The target was ribosome-binding factor A from a candidate division WOR-3 bacterium.

Target sequence: MQHRDKRVADAIKDSVAKIVVSELSDPKIGFVTVTRCHISRDLKNATVYFSILGDETTQKQTFEHLQGARGYIRRRLGQMVVFRVLPELRFALDDMLAHEMHINEIISDLHRNEPGELD

Starting minibinder: DFSKKEILDVLYHLYYNFKSIGTKESLKIIKKAMKYIRGKSGLKDILEKVLKAAKAGDKDKIIKLVKEEIKKVKQ

Structure prediction before any mutation:
């Protein structure tokens, strides 16, 4: 991944997380987390991955509300971050394997931050 | 009561959100998490600590508290 692509994907991830937390106040939206973002090589298409805490009904309702808000989220993203071309957004859910990978990343960060205590 | 997996799921959601958002937004996430856990044990103490740190504007402490709790729960 090029430095520019990672920087753009991180900016989208952080900005969408802020928009969802601060601006989507629908009580039917459950506990949502943006876990990662993938940006196409031409920077025109971004996939934003969400994890949603709750049962299957809550996850389905929340994902539907996120999909319905996609246009609003994209507009707000363009107001928060300067892009040469504002990417189209696609939304996807993370799976159980993705959650396990994220937990492992957190554990790795603890070891990295405390190198003299690994033993 | 929450299972170990349910506790980790909540802590994981907090960690990822706190990494992406500022302390003002973190207050909203913490309050939402407190509503989610209403009437169940296992997360109240950590959420109260994180809330105090968020009110103080201390993002580094919020993240550190969550990381330490994840390590404790996984043991």
């Amino acid at each position: 991944m090029q430095h520019r692509d990672k920087r753009v994907a991180d900016a989208i991830k952080d900005s969408v997380a802020k928009i969802v937390v601060s601006e989507l106040s629908d009580p039917k939206i459950g506990f949502v987390t943006v876990t990662r973002c993938h940006i196409s090589r031409d920077l025109k298409n971004a996939t934003v991955y969400f994890s949603i805490l709750g049962d299957e009904t809550t996850q389905k309702q929340t994902f539907e509300h996120l999909q319905g808000a996609r246009g609003y989220i994209r507009r707000r993203l363009g107001q928060m971050v300067v892009f040469r071309v504002l990417p189209e957004l696609r939304f996807a859910l993370d799976d159980m394997l993705a959650h396990e990978m994220h937990i492992n990343e957190i554990i790795s960060d603890l070891h990295r931050n405390e190198p003299g205590e690994l033993d | 009561d929450f299972s170990k997996k349910e506790i980790l799921d909540v802590l994981y959601h907090l960690y990822y959100n706190f990494k992406s958002i500022g302390t003002k937004e973190s207050l909203k996430i913490i309050k939402k998490a407190m509503k989610y856990i209403r009437g169940k044990s296992g997360l109240k103490d950590i959420l109260e600590k994180v809330l105090k740190a968020a009110k103080a504007g201390d993002k580094d402490k919020i993240i550190k508290l969550v990381k330490e709790e994840i390590k404790k729960v996984k043991q």

All structures and binding effects described here were computed and would need confirming by experiment.

What Y12E+S20N+K32E+A33V produced was far weaker predicted binding. The binder's Tyr12 had rested against target His99, His102 and Ile103, its Ser20 had hydrogen-bonded to target Lys13 and Asp14, and its Ala33 had met target Phe31. The variant could not be placed reliably on the target. Putting a charge in place of the aromatic ring may have hurt, as may enlarging two small interface residues, but no single replacement could be blamed.

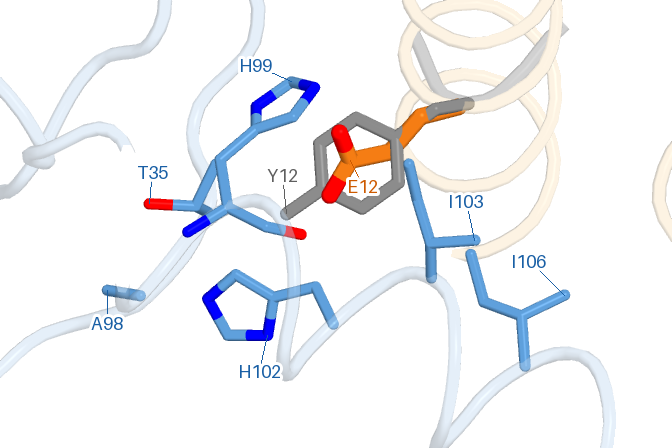
Y12E near target His99, His102 and Ile103, with the old side chain gray, the new one orange and target residues blue. Throughout, dashed lines are the polar contacts of just the one model drawn; the text counts only contacts that most of the models share.

Given K5E+K19R+K32R+K74R, predicted binding stayed about level. The binder's Arg32 formed hydrogen bonds to the backbone of target Ile29 and Gly30, which the lysine had only grazed. Its Arg74, however, gave up the lysine's contact with target Ile103 and Ile107, while Glu5 and Arg19 found no lasting partner. Gains and losses may have cancelled, and the starting design remained the baseline.

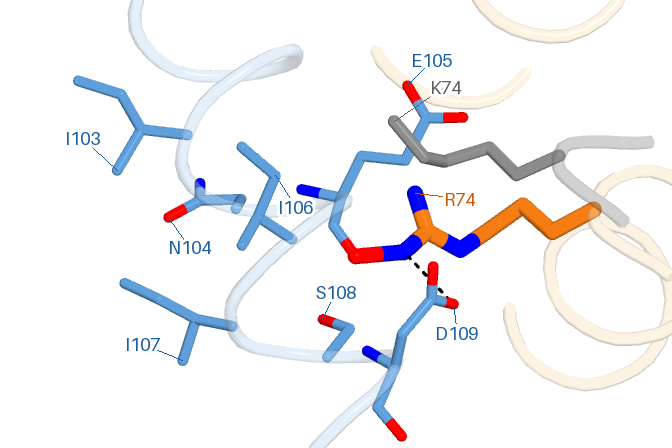
K74R beside target Ile103, Ile106 and Ile107.

H13S+Y16I left the modelled hold on the target tighter, and this variant became the baseline. The binder's His13 had spread across target Phe31, Thr33 and Ser51 through Leu53, with hydrogen bonds to Thr33 and Ser51, whereas serine kept only Phe31. Binder Ile16 lay against target Thr33, abandoning the tyrosine's contacts with Thr35 and His102, and binder Leu14 reached target Phe31. Since the gain came despite lost hydrogen bonds, smaller side chains may have let the first helix sit more comfortably on the target's strands.

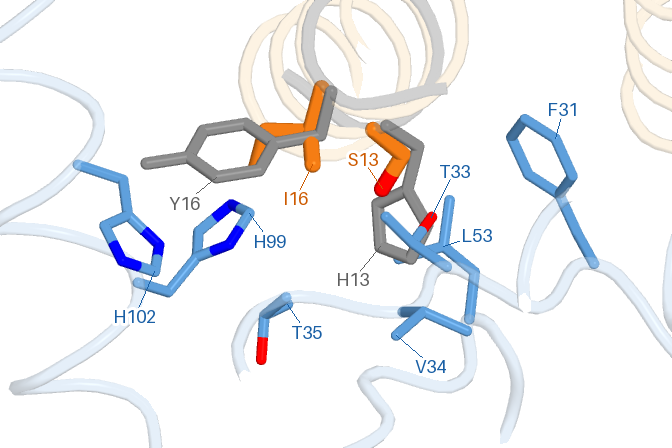
H13S+Y16I with target Phe31, Thr33, Thr35, Leu53 and His102.

Swapping in D9M+Y15I made a weaker predicted binder. Its Met9 touched target Leu53 just as the aspartate had, but position 15 moved from target Ile106 to Ile107 and Leu110, and the whole binder shifted. Binder Tyr12 picked up target Met96 and Glu100, while binder Asn17 lost its hydrogen bond to target Thr33. The new contacts apparently did not repay the disturbance.

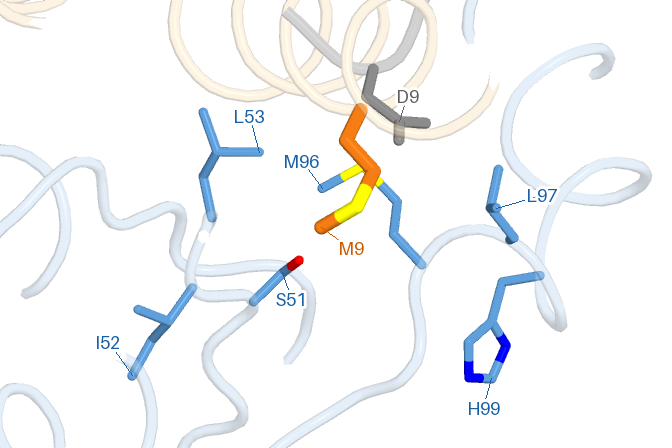
D9M beside target Leu53, Met96 and Leu97.

S20E+I70F produced much weaker predicted binding, with no dependable docking arrangement. The binder's Ser20 had hydrogen-bonded to target Lys13 and Asp14, so glutamate would have brought extra length and a negative charge up to an aspartate. Binder Ile70 had only brushed target Ile106, and a ring there might have been too bulky. Either could have contributed, though this was the second large loss to involve enlarging Ser20.

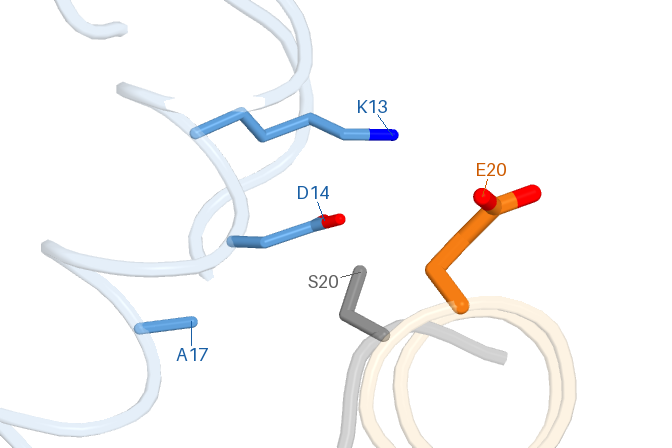
S20E next to target Lys13, Asp14 and Ala17.

With N17Y+K32R, predicted binding dropped sharply. The binder's Tyr17 kept the asparagine's hydrogen bond to the backbone of target Val32 and added contact with Val21, but lost the hydrogen bond to Thr33. Binder Arg32 bonded to the backbone of target Val20 and Val21, while binder Ile21 left target Ala17. K32R had appeared earlier in a neutral variant, so suspicion fell on the tyrosine, which was perhaps too large for a site suited to a short polar group.

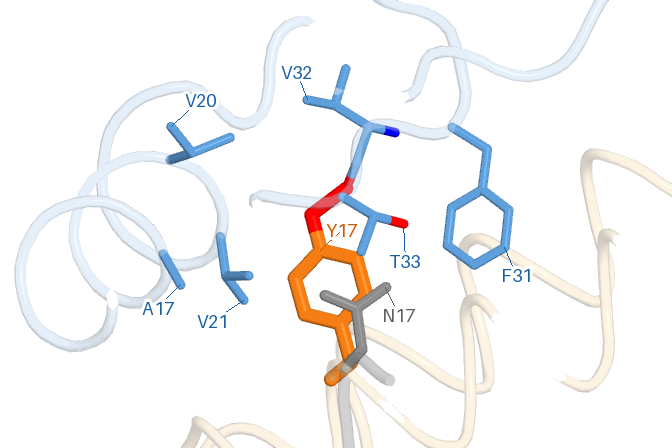
N17Y among target Val21, Val32 and Thr33.

Y12W+A33M+Y36L+K67D loosened the computed hold relative to the baseline. The binder's Trp12 kept none of the tyrosine's contacts with target His99, Ile103 and Ile106. Binder Leu36 lost target Leu53 and only skimmed Phe31, binder Asp67 lost target Leu110, and binder Met33 stayed on Phe31. The loss of hydrophobic contact at several sites plausibly explained the decline, and the larger ring at position 12 had bought no extra coverage.

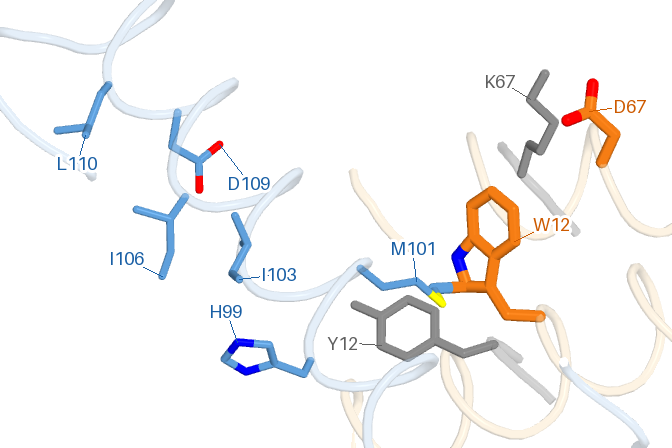
Y12W+K67D with target His99, Ile103, Ile106 and Leu110.

Introducing I29V+K67E gave a stronger predicted binder, which became the baseline. Its Val29 touched both target Val21 and Phe31, where the isoleucine had been touching only Phe31. Binder Glu67 gave up the lysine's contact with target Leu110, while binder Tyr15 moved from target Ile106 to Ile107 and hydrogen-bonded to His111. Valine may have fitted the hydrophobic patch more neatly, but its effect could not be separated from that of the charge reversal.

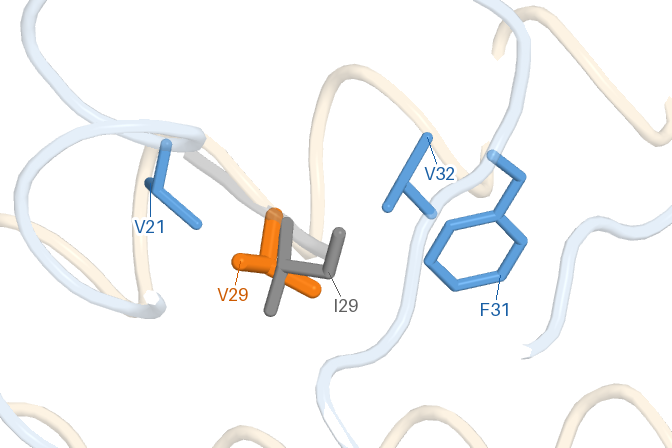
I29V beside target Val21, Phe31 and Val32.

The result of I16V+E25D was weaker predicted binding. The binder's Val16 retained target Thr33 but exchanged Ile106 and Leu110 for Ile103, and the neighboring binder Tyr15 lost target Ile107 and His111. Binder Asp25 settled against target Val21, which the glutamate had scarcely reached. The shorter valine may have been less able to fill the space between the target's strand and its C-terminal helix.

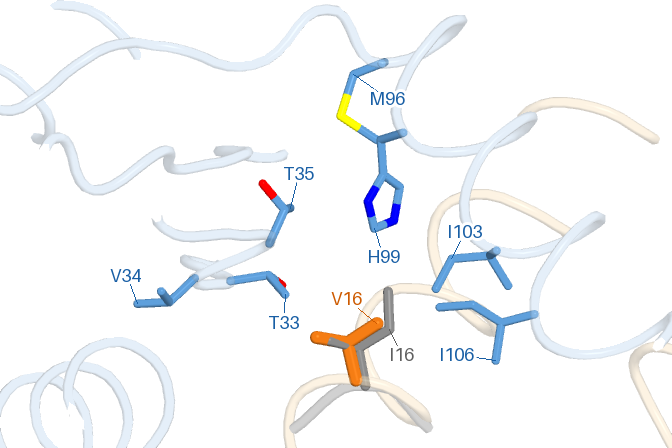
I16V with target Thr33, Ile103 and Ile106.

Predicted binding fell steeply with K19S+E25V+V29L+Y36N. The binder's Asn36 largely lost the tyrosine's grip on target Phe31 and Leu53, and its Ser19 no longer reached target Leu110. Binder Val25 lay against target Lys18 and Val21, and binder Leu29 kept the valine's partners, yet the binder as a whole moved. Trading an aromatic ring for a small amide beside hydrophobic residues was one likely cost among these replacements.

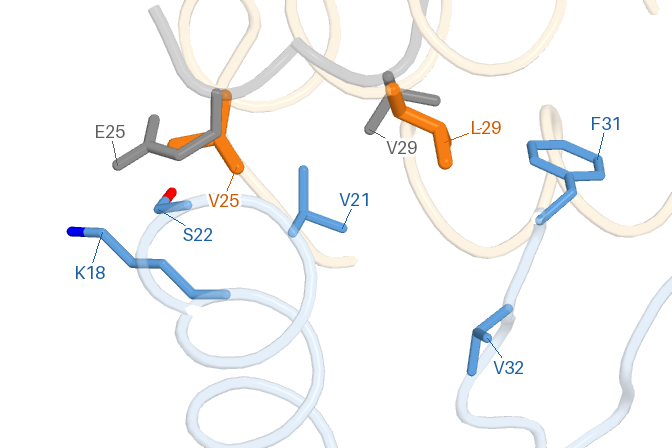
E25V+V29L near target Lys18, Val21 and Phe31.

D9E+I21L+M34K+R38K tightened the modelled hold and was carried forward as the baseline. The binder's longer Glu9 reached target Leu53 as well as Leu97, although its charge came close to target Asp95. Binder Leu21 kept the isoleucine's contacts with target Ala17 and Lys18, and positions 34 and 38 had no lasting target contact before or after. Binder Lys5, Tyr12 and Tyr15 gained target Leu97, Met96 and Ile103, respectively. Better seating against this target helix may have outweighed the repulsion and the loss of Tyr15's hydrogen bond to His111.

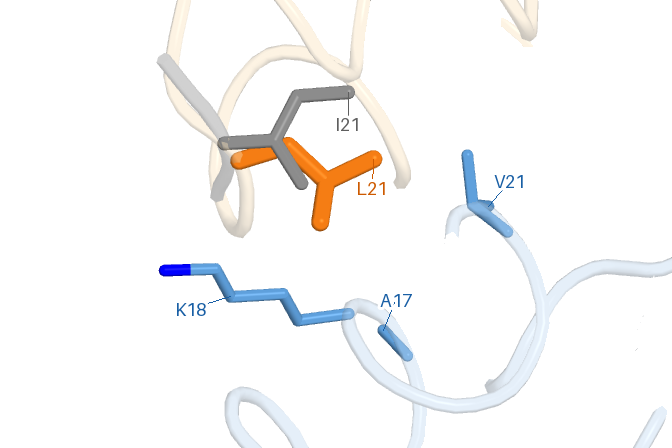
I21L against target Ala17, Lys18 and Val21.

Swapping in L8F+E67K left a weaker predicted binder. Its Phe8 engaged target Ile103, Ile106 and Ile107, but its Tyr12 and Tyr15 both lost Ile103. Binder Glu67 had by now come to rest on target Ile107, whereas the restored lysine made only glancing contact with Leu110, Glu114 and Pro115. The new ring may have displaced useful contacts instead of adding to them, although the reversal at position 67 could also have mattered.

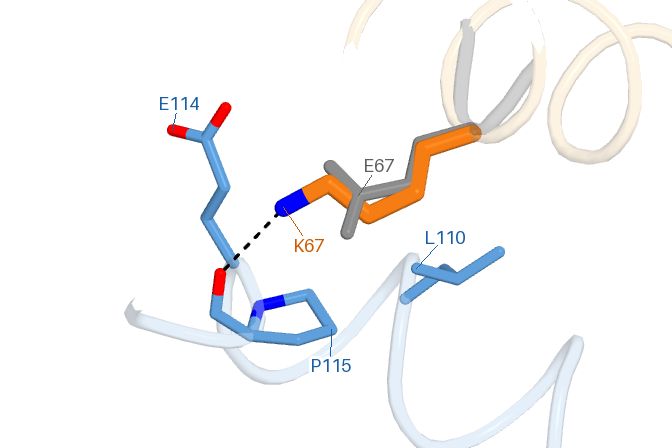
E67K near target Leu110, Glu114 and Pro115, with the old binder laid onto the new pose.

S13A+V29A also produced weaker predicted binding. The binder's Ala13 still met target Phe31, but its Ala29 fell almost out of reach of target Val21 and Phe31. Binder Lys5 and Glu9 lost target Leu97 as well. Alanine was probably too small for position 29, though a role for the missing serine hydroxyl could not be excluded.

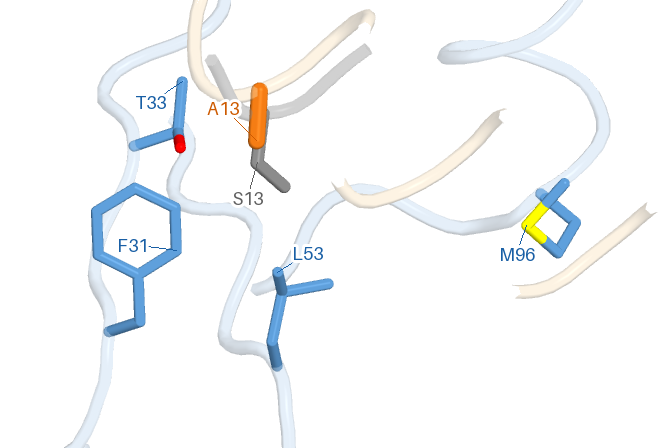
S13A with target Phe31, Thr33, Leu53 and Met96.

Given L14I+Y15L, predicted binding dropped a long way. The binder's Ile14 lost the leucine's faint contact with target Phe31, and position 15 slid from target Ile103 to Ile107 and Leu110. The binder shifted, breaking the salt bridge from its Glu25 to target Lys18 and the hydrogen bond from its Lys32 to the backbone of target Ile29. The earlier variant containing Y15I had also shifted, suggesting that the tyrosine helped set the binder's position.

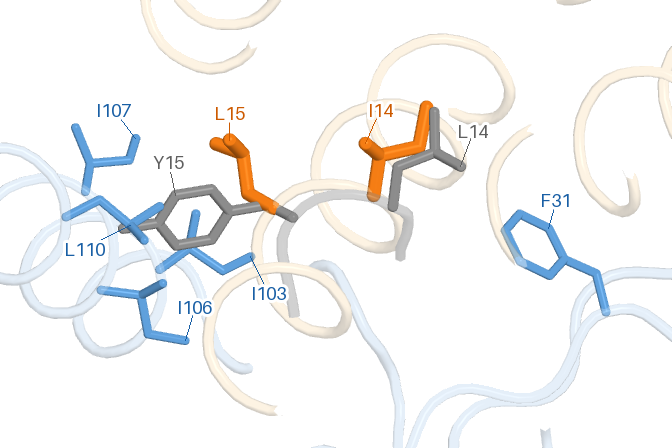
Y15L+L14I with target Phe31, Ile103, Ile107 and Leu110.

V10M+Y12H+N17F+E68H left the computed hold far looser, and no trustworthy complex emerged. In the baseline, the binder's Tyr12 had covered target Met96, Leu97, Glu100 and Ile103, and its Asn17 had hydrogen-bonded to target Thr33, while its Val10 and Glu68 had made little or no contact. Histidine offered a smaller, more polar ring, and phenylalanine had no side-chain group for the hydrogen bond. Both explanations agreed with earlier losses involving these positions.

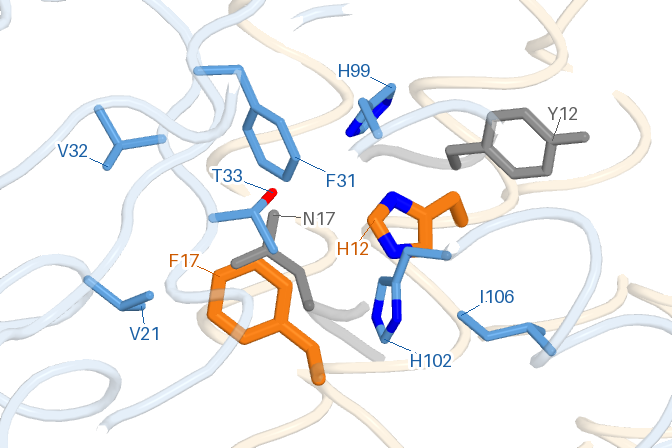
Y12H+N17F near target Phe31, Thr33, His99 and His102.

Introducing K28E+Y36R made a weaker predicted binder. Its Glu28 still touched target Val21 and its Arg36 still touched target Phe31 and Leu53, while binder Tyr15 lost target Ile103 and binder Lys32 lost Phe31. With the replaced residues keeping their partners, the contacts explained this result only partly. A flexible, charged arginine may have covered the hydrophobic patch less well than a ring.

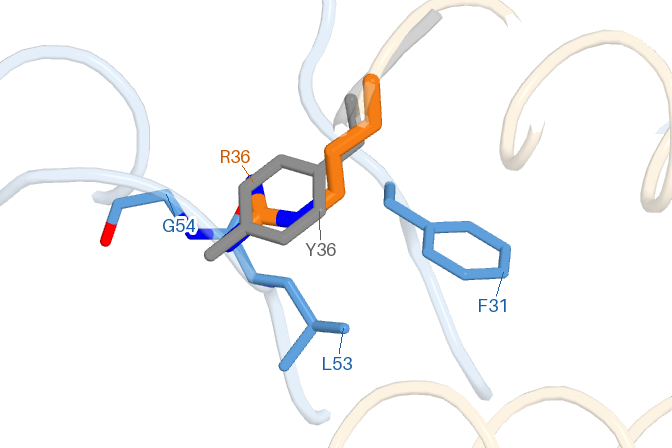
Y36R beside target Phe31, Leu53 and Gly54.

The best design combined H13S+Y16I, I29V+K67E and D9E+I21L+M34K+R38K. It was predicted to bind far better than the starting design, with a confidently modelled interface.

Final minibinder: DFSKKEILEVLYSLYINFKSLGTKESLKVIKKAKKYIKGKSGLKDILEKVLKAAKAGDKDKIIKLVEEEIKKVKQ

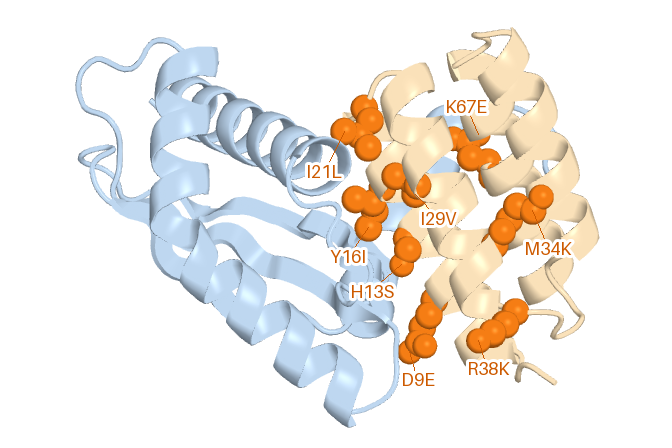
The whole final complex, with the target pale blue, the binder pale orange and the side chains that differ from the start as orange spheres.

The predictions favored coverage of two largely hydrophobic areas of the target. At target Val21, Phe31 and Leu53, they favored small binder residues at 13 and 33, valine at 29 and tyrosine at 36. Along target Met96, Leu97 and Ile103, they favored binder Tyr12 and Tyr15, with Ile16 bridging across to target Thr33 and Thr35. Binder Leu21 and Glu67 added contact with target Ala17 and Ile107, respectively.

The favored polar anchors were short: binder Asn17 bonded to target Thr33, and binder Ser20 to target Lys13 and Asp14. The best design also had salt bridges from binder Glu25 to target Lys18 and from binder Lys74 to target Glu100.

The predictions argued against rings at binder position 17, larger residues at 20 or 33, shrinking Ile16 or Val29 further, and replacing the tyrosines at 12, 15 or 36. Every variant carried several replacements, so these preferences remained inferences, best supported where different replacements at one position pointed the same way.